The surface covered by this nanobody lay on a cytochrome c domain-containing protein from Rhodothermus. It took in a short strand, parts of nearby helices and the loops adjoining them, with acidic, basic and nonpolar side chains close together. The labels of better and worse binding given here rest on scoring predicted interfaces, so neither structures nor outcomes were measured.

Target sequence: MLLLSLTLAACGGGSSSSTPQPSGSAAQTESGTAAQDPEALAAEIGPVKQVSLGEQIDAALAQQGEQLFNTYCTACHRLDERFIGPALRDVTKRRGPVYIMNVMLNPNGMIQRHPVMKQLVQEYGTMMTDMALSEEQARAILEYLRQVAENQ

Starting nanobody: DVQLVESGGGSVQAGGSLRLSCAASGKTSSIRTMGWFRQAPGKEREGVAAGHVKAGSTYYADSVKGRFTVSLDNAENTVYLQMNSLKPEDTALYYCAAGGSGYFPRIRPKDYDYWGQGTQVTVSS

Co-folded model of the target and the binder:
Amino acid sequence: MLLLSLTLAACGGGSSSSTPQPSGSAAQTESGTAAQDPEALAAEIGPVKQVSLGEQIDAALAQQGEQLFNTYCTACHRLDERFIGPALRDVTKRRGPVYIMNVMLNPNGMIQRHPVMKQLVQEYGTMMTDMALSEEQARAILEYLRQVAENQ
Amino acid sequence: DVQLVESGGGSVQAGGSLRLSCAASGKTSSIRTMGWFRQAPGKEREGVAAGHVKAGSTYYADSVKGRFTVSLDNAENTVYLQMNSLKPEDTALYYCAAGGSGYFPRIRPKDYDYWGQGTQVTVSS
Repeated sequence: MLLLSLTLAACGGGSSSSTPQPSGSAAQTESGTAAQDPEALAAEIGPVKQVSLGEQIDAALAQQGEQLFNTYCTACHRLDERFIGPALRDVTKRRGPVYIMNVMLNPNGMIQRHPVMKQLVQEYGTMMTDMALSEEQARAILEYLRQVAENQ
Repeated sequence: DVQLVESGGGSVQAGGSLRLSCAASGKTSSIRTMGWFRQAPGKEREGVAAGHVKAGSTYYADSVKGRFTVSLDNAENTVYLQMNSLKPEDTALYYCAAGGSGYFPRIRPKDYDYWGQGTQVTVSS
């Protein structure tokens, strides 16, 4: 039973060169290059096509999401600083809910087909692993991420 | 740059339904979110529902979730609000709004740059 597996490593799977590549010229290529809005493309790639959100944070769901975040995400992520992957406190300010859900639920498809995710893998030098989360678990994690963005 | 025109308001009995429409014209390609707000007499304007114009994700006030549905027709630059199971406390002037920020639809007025004139909804008991 190589559960171990989990050890996995969960992070750092493979890559290693986190070269500090400065380049700040953040290209703002952007205007939703005509054909593909990043959120619409995420909906085409992953299992989640849309997310229905409430105005208030569902505190019980966010508490469940926090527990799941600590179990599955902290091996590679921190809220406030880069670790193996990017900091996540402000992720809901940078990415849409469908993107975030589908990165968790189908990271391989997102890495292969989504330009934003491709660029992040190049920048961080490692790939996000499929944690076999259910849609309900990913939704709980999303609610936690919504909550922490408001605690700024 | 963007003009928003609401329609579909009216009077209905409690338990009834109405469908509001908001047509957007002008430089609509910069809009990422469209939403509905309402203001009842004596109250502050509050968010009702919003949607992302390209991805279909939605945002609802807790008081309307399950009863109201926002939908968007991007080809016609129109957002709709289907209001079911209406209650007297839903009586208000309903405004359409549009904004260009972010991919996460929100229902805060300050996130919206363009506003319609409003259409009245009255629900009688």

Residues are numbered sequentially along each chain, not by an antibody scheme. In the starting model, the nanobody's CDR2 and the adjoining framework residue Tyr60 ran along target residues Val51 to Glu55, making backbone hydrogen bonds. CDR3 reached the region around the target's Arg95, and Arg32 in CDR1 formed a salt bridge with the target's Asp37. All substitutions were in the nanobody, and each design was built from and compared with the baseline, the best design up to that point.

## Design 1: Ala55Leu/Phe104Pro

Ala55Leu/Phe104Pro ranked lower than the starting nanobody. Ala55 in CDR2 had rested against the target's Glu39, while Phe104 in CDR3 had lain among target residues including Leu53, Thr92, Gly96, Pro97 and Ile100. Proline removed a broad ring and constrained the loop, and leucine added bulk beside an acid. No reliable pose emerged, and either change could have been responsible.

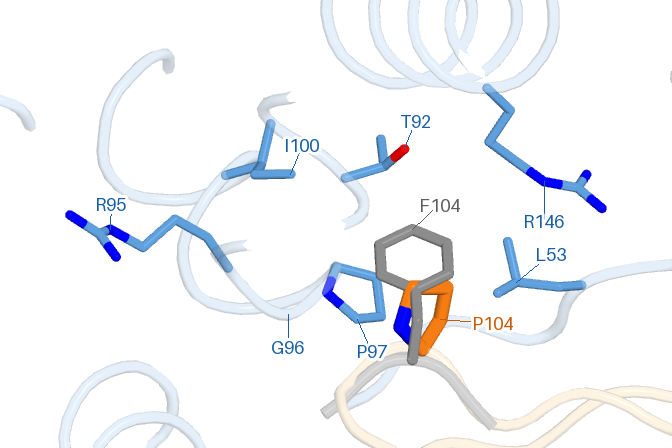
Phe104Pro is laid onto the earlier pose near target Leu53, Thr92 and Pro97, with the old side chain gray, the new one orange and target residues blue. Each close-up shows one of several predicted models, with close polar atoms joined by dashes; the text counts only contacts that most of the models share.

## Design 2: Lys54Arg/Thr58Ile

The Lys54Arg/Thr58Ile design was expected to be a weaker binder. In CDR2, Lys54 had touched the target's Asp37, and Thr58 had paired its backbone with target Val51 and Leu53. Arginine kept the charge and isoleucine could in principle make the same backbone bonds, so the old contacts did not explain the result. The new pose was too uncertain to help.

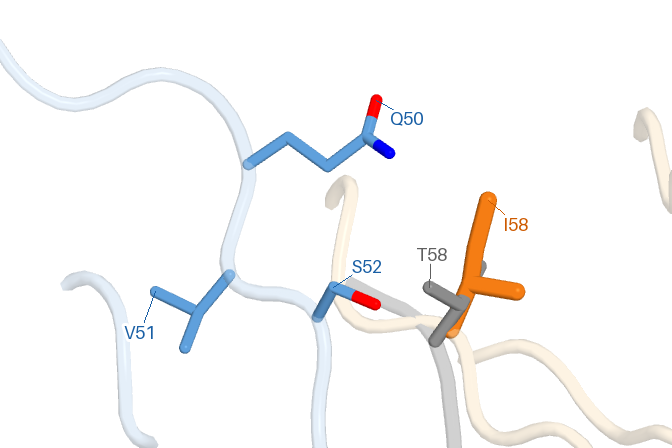
Thr58Ile is shown beside target Gln50, Val51 and Ser52.

## Design 3: Ala55Met/Tyr103Met

Ala55Met/Tyr103Met was inferior by the score. Tyr103 in CDR3 had leaned on the target's Pro38 and Arg95, and Ala55 on its Glu39. Flexible methionines may have been poor replacements for a flat ring and a compact methyl group, but without a dependable pose this remained conjecture.

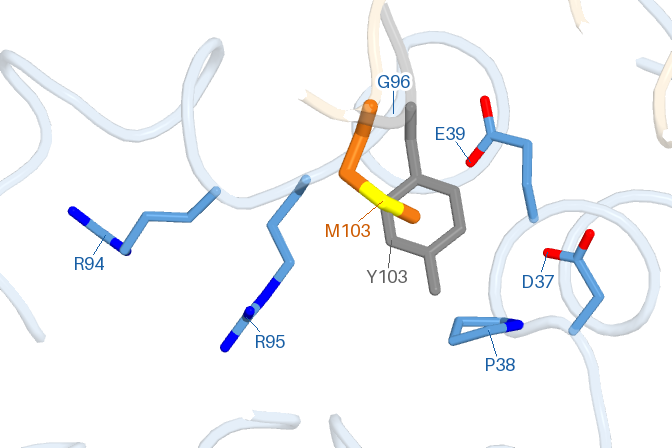
Tyr103Met is shown with target Pro38, Glu39 and Arg95.

## Design 4: Tyr103Asn/Ile107Leu

With Tyr103Asn/Ile107Leu, both in CDR3, the nanobody ranked worse. Asparagine offered much less surface than tyrosine to the target's Pro38 and Arg95, and leucine reshaped the side chain that had touched target Glu55. Losing the ring was the more drastic change, although the two were not separated and the complex could not be modelled with confidence.

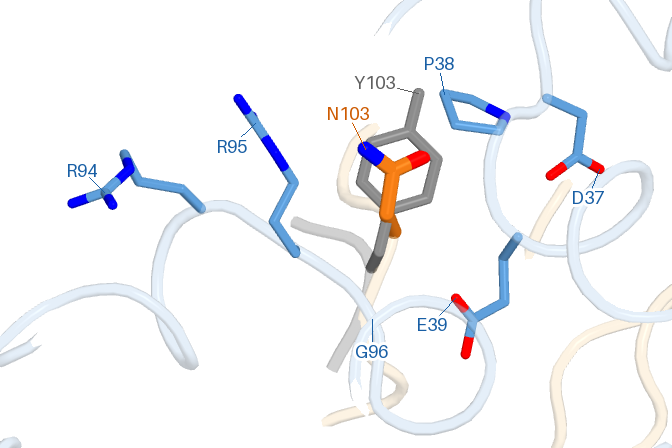
Tyr103Asn is shown near target Pro38, Arg95 and Gly96.

## Design 5: Phe104Asp

Phe104Asp alone gave a predicted weaker binder. The phenyl ring had contacted the target's Leu53, Pro97 and Ile100 as well as Arg95 and Arg146, and with aspartate no trustworthy pose was found. Despite those arginines, the site appeared to favor nonpolar surface over a small carboxylate, which is costly to remove from water.

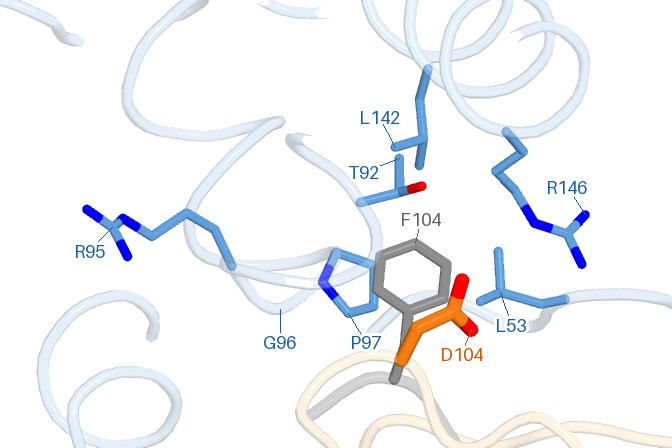
Phe104Asp is shown among target Leu53, Arg95, Pro97 and Arg146.

## Design 6: Ser57Val

Ser57Val, in CDR2, ranked higher and became the baseline. Serine had touched the target's Val51 and hydrogen-bonded to its backbone. Valine instead lay against target Glu39 and Pro97, while the nanobody's Gly56 gained a backbone hydrogen bond to Val51. The gain probably came from adding a compact nonpolar contact without leaving the strand short of a partner.

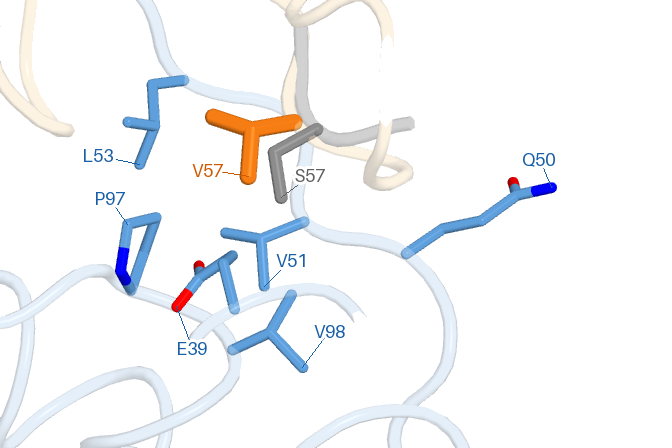
Ser57Val is shown with target Glu39, Val51 and Pro97.

## Design 7: Tyr59Trp/Phe104Thr

Tyr59Trp/Phe104Thr ranked far below the new baseline. Tyr59 in CDR2 and Phe104 had both touched the target's Leu53, with Phe104 also reaching Pro97, Ile100 and Leu142. Threonine was probably too small to cover that patch, and tryptophan may have crowded the strand. The variant had no convincing pose from which to judge either idea.

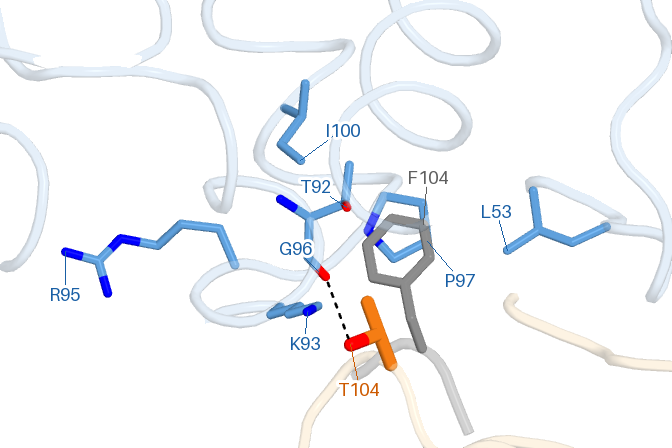
Tyr59Trp's companion substitution, Phe104Thr, is shown near target Leu53, Thr92 and Pro97.

## Design 8: Phe104Gly

The single substitution Phe104Gly was inferior by the score. Where the ring had spanned the target from Leu53 to Pro97 and Ile100, glycine only grazed Thr92 and Lys93. Since no charge was introduced, this suggested that the ring's packing mattered in itself, though a more flexible CDR3 may have contributed.

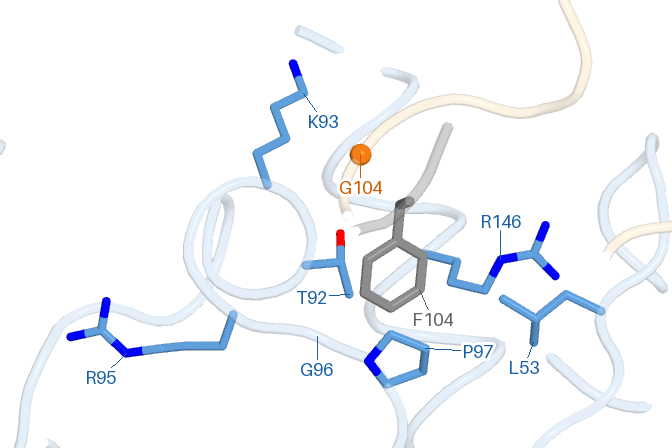
Phe104Gly is shown with target Leu53, Thr92, Lys93 and Pro97.

## Design 9: His52Tyr

His52Tyr was expected to be a stronger binder and was carried forward with Val57. In the baseline, this CDR2 histidine had scarcely reached the target's Asp37. The longer tyrosine hydrogen-bonded to Asp37 and lay against both it and Glu39. A hydroxyl donor suits a carboxylate, and the added contact apparently outweighed the loss of a hydrogen bond from the nanobody's Thr58 to target Ser52.

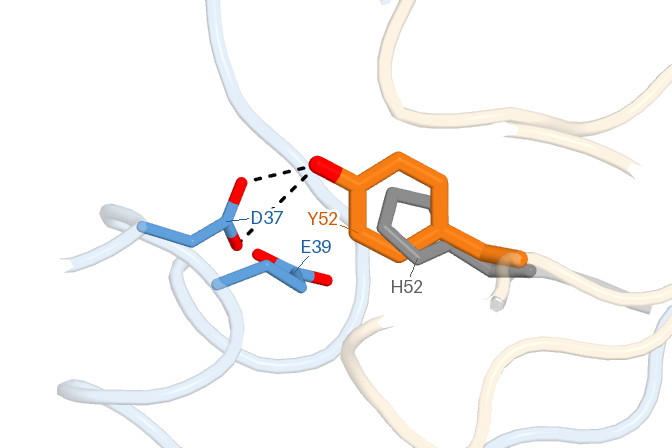
His52Tyr is shown beside target Asp37 and Glu39.

## Design 10: Tyr103Thr

Tyr103Thr lowered the ranking. Tyrosine had covered the target's Pro38, Glu39, Arg95 and Gly96, whereas threonine made no consistent contact. The neighboring Phe104 gained target Arg95 but lost Leu53 and Thr92, and Thr58 recovered its bond to target Ser52. The ring at 103 thus seemed both to bridge two target segments and to help position the next residue.

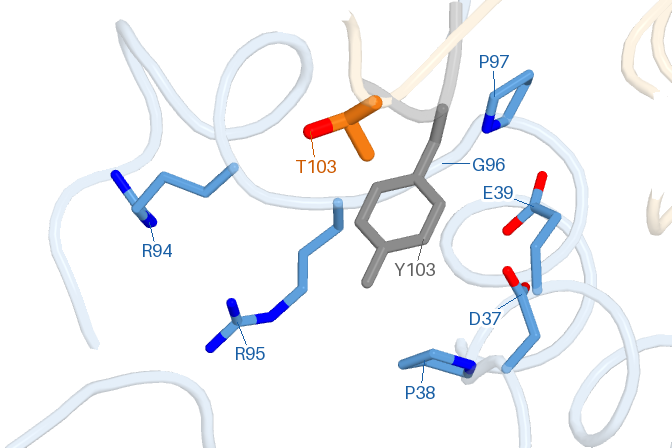
Tyr103Thr is shown with target Pro38, Glu39, Arg95 and Gly96.

## Design 11: Tyr59Leu/Phe104Tyr

Tyr59Leu/Phe104Tyr was superior by the score, and both substitutions joined the baseline. Leu59 kept the contacts with target Leu53 and Glu55 and added Gly54. Tyr104 preserved the packing against target Leu53, Thr92, Gly96 and Pro97 and added a hydrogen bond to the Arg95 backbone. A closer fit along the strand and a polar anchor for the ring were both plausible benefits, but neither was tested alone.

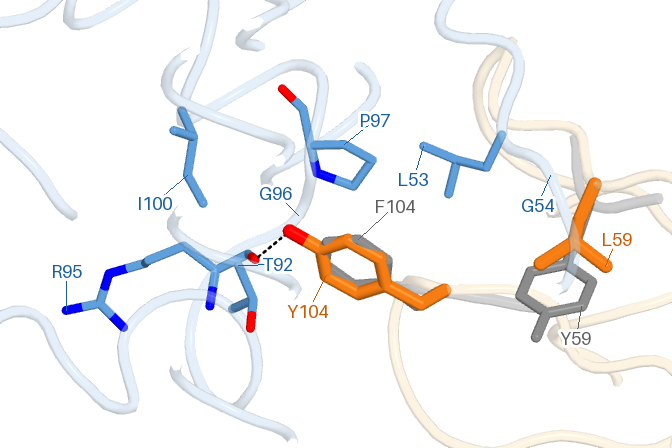
Phe104Tyr and Tyr59Leu are shown with target Leu53, Gly54, Arg95 and Pro97.

## Design 12: Tyr103Asn/Tyr104Lys

Tyr103Asn/Tyr104Lys ranked much worse. Asn103 had no stable hold on the target, and Lys104 traded the ring's packing and its bond to target Arg95 for a hydrogen bond to the target's Thr92 backbone. That polar link apparently could not make up for the surface of two aromatic rings.

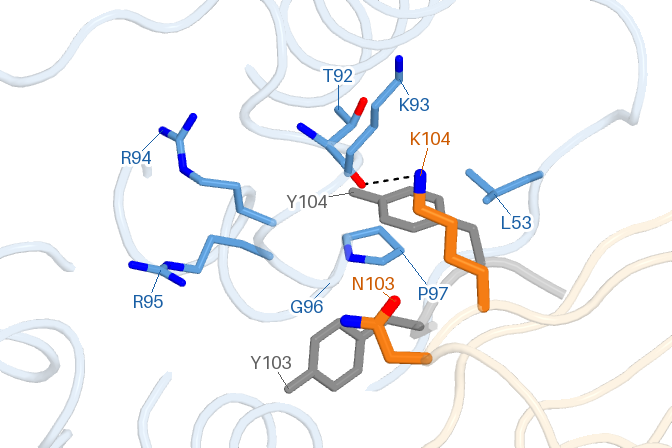
Tyr104Lys and Tyr103Asn are shown near target Thr92, Arg95 and Pro97.

## Design 13: Tyr52His/Val57Phe

A far weaker binder was predicted for Tyr52His/Val57Phe. His52 still hydrogen-bonded to the target's Asp37 but lacked tyrosine's packing. Phe57 kept target Pro97 and exchanged Glu39 for Leu53, while Tyr104 lost Leu53, Thr92 and its bond to Arg95. The larger residue at 57 may have displaced Tyr104, although the reversion at 52 probably cost something too. New CDR3 contacts, including a salt bridge from Arg106 to target Glu150, did not compensate.

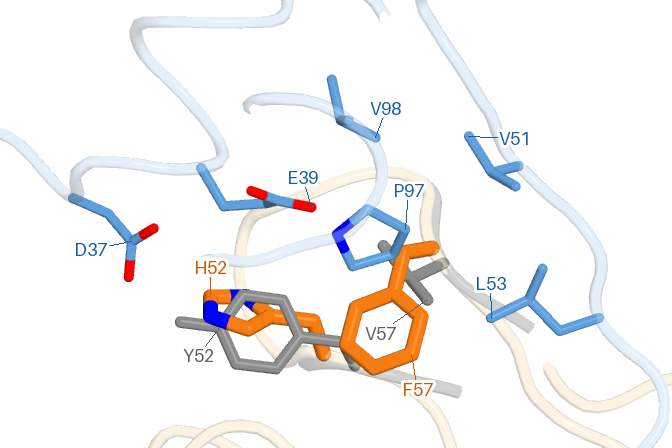
Val57Phe and Tyr52His are shown with target Asp37, Glu39, Leu53 and Pro97.

## Design 14: Thr58Gln

Thr58Gln left the ranking about the same and was not kept. Glutamine retained the backbone bonds to target Val51 and Leu53 and added hydrogen bonds to Gln50 and Ser52. Such bonds may gain little when they merely replace bonds to water.

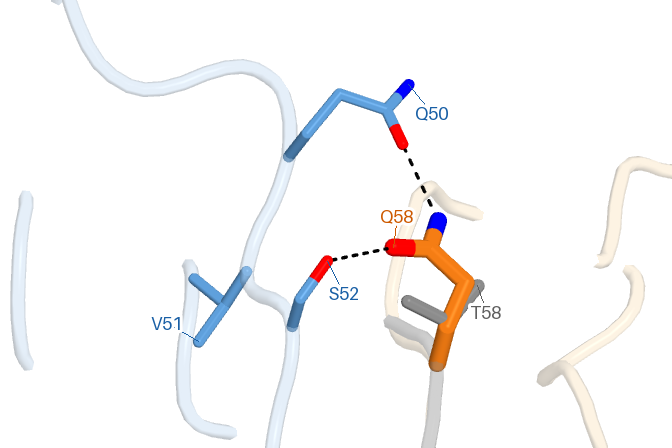
Thr58Gln is shown alongside target Gln50, Val51 and Ser52.

## Design 15: Val57Trp

On its own, Val57Trp ranked far lower. Tryptophan touched the target's Pro97, but both it and Ala55 lost Glu39. Tyr104 shifted toward target Lys93, giving up Leu53 and the Arg95 hydrogen bond, while the nanobody's Pro105 moved against target Leu53 and Pro97. The resemblance to the Phe57 design suggested that bulk here disturbed the seating of CDR3.

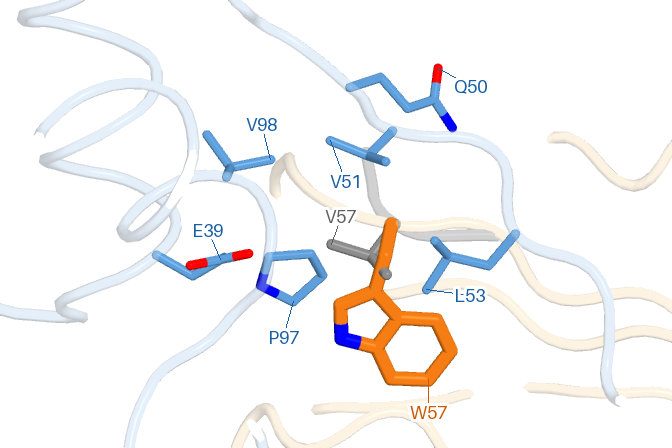
Val57Trp is shown among target Glu39, Leu53 and Pro97.

## Design 16: Tyr104Asp

Tyr104Asp was markedly inferior by the score. Aspartate touched only the target's Lys93, abandoning the ring's contacts. The nanobody's Tyr52 also lost target Asp37, and Tyr103 lost Glu39, although Arg32 gained a salt bridge to Asp37. Changes across several loops implied that the ring at 104 had helped hold the whole pose.

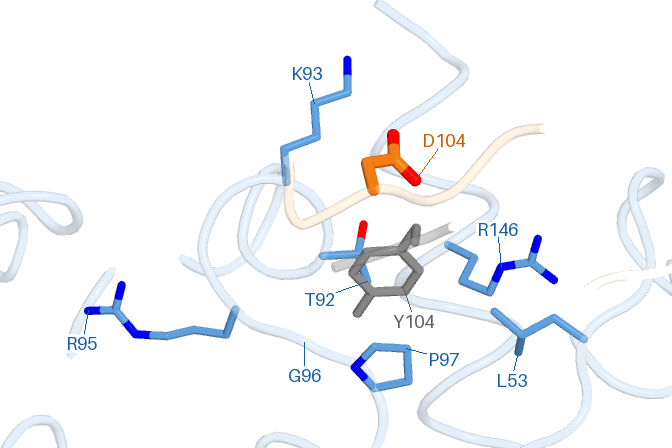
Tyr104Asp is shown with target Leu53, Lys93, Arg95 and Pro97.

## What the target favored

The best design overall was design 11, carrying His52Tyr/Ser57Val/Tyr59Leu/Phe104Tyr. It ranked far higher than the starting nanobody, and its interface was predicted with confidence.

Final nanobody: DVQLVESGGGSVQAGGSLRLSCAASGKTSSIRTMGWFRQAPGKEREGVAAGYVKAGVTLYADSVKGRFTVSLDNAENTVYLQMNSLKPEDTALYYCAAGGSGYYPRIRPKDYDYWGQGTQVTVSS

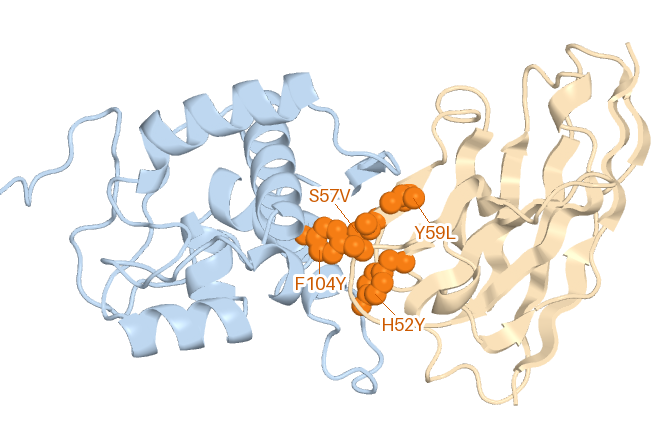
The whole final complex is shown with the target pale blue, the nanobody pale orange and the side chains that differ from the start as orange spheres.

The predictions favored two neighboring aromatic rings in CDR3: tyrosine at 103 across the target's Pro38 and Arg95, and phenylalanine or tyrosine at 104 against its Leu53, Thr92, Gly96 and Pro97. In CDR2 they favored tyrosine at 52, donating a hydrogen bond to target Asp37, and a compact nonpolar residue such as valine at 57. Nanobody residues 56, 58 and 60 supplied backbone pairing with the target from Val51 to Glu55. Position 58 accepted threonine or glutamine, and leucine suited 59, at least alongside Tyr104.

The changes to avoid, by these predictions, were non-aromatic replacements at 103 or 104 and large rings at 57. Enlarging Ala55 was tried only in pairs that ranked lower, so its own effect remained uncertain. Extra hydrogen bonds or salt bridges did not rescue designs that had lost the aromatic packing.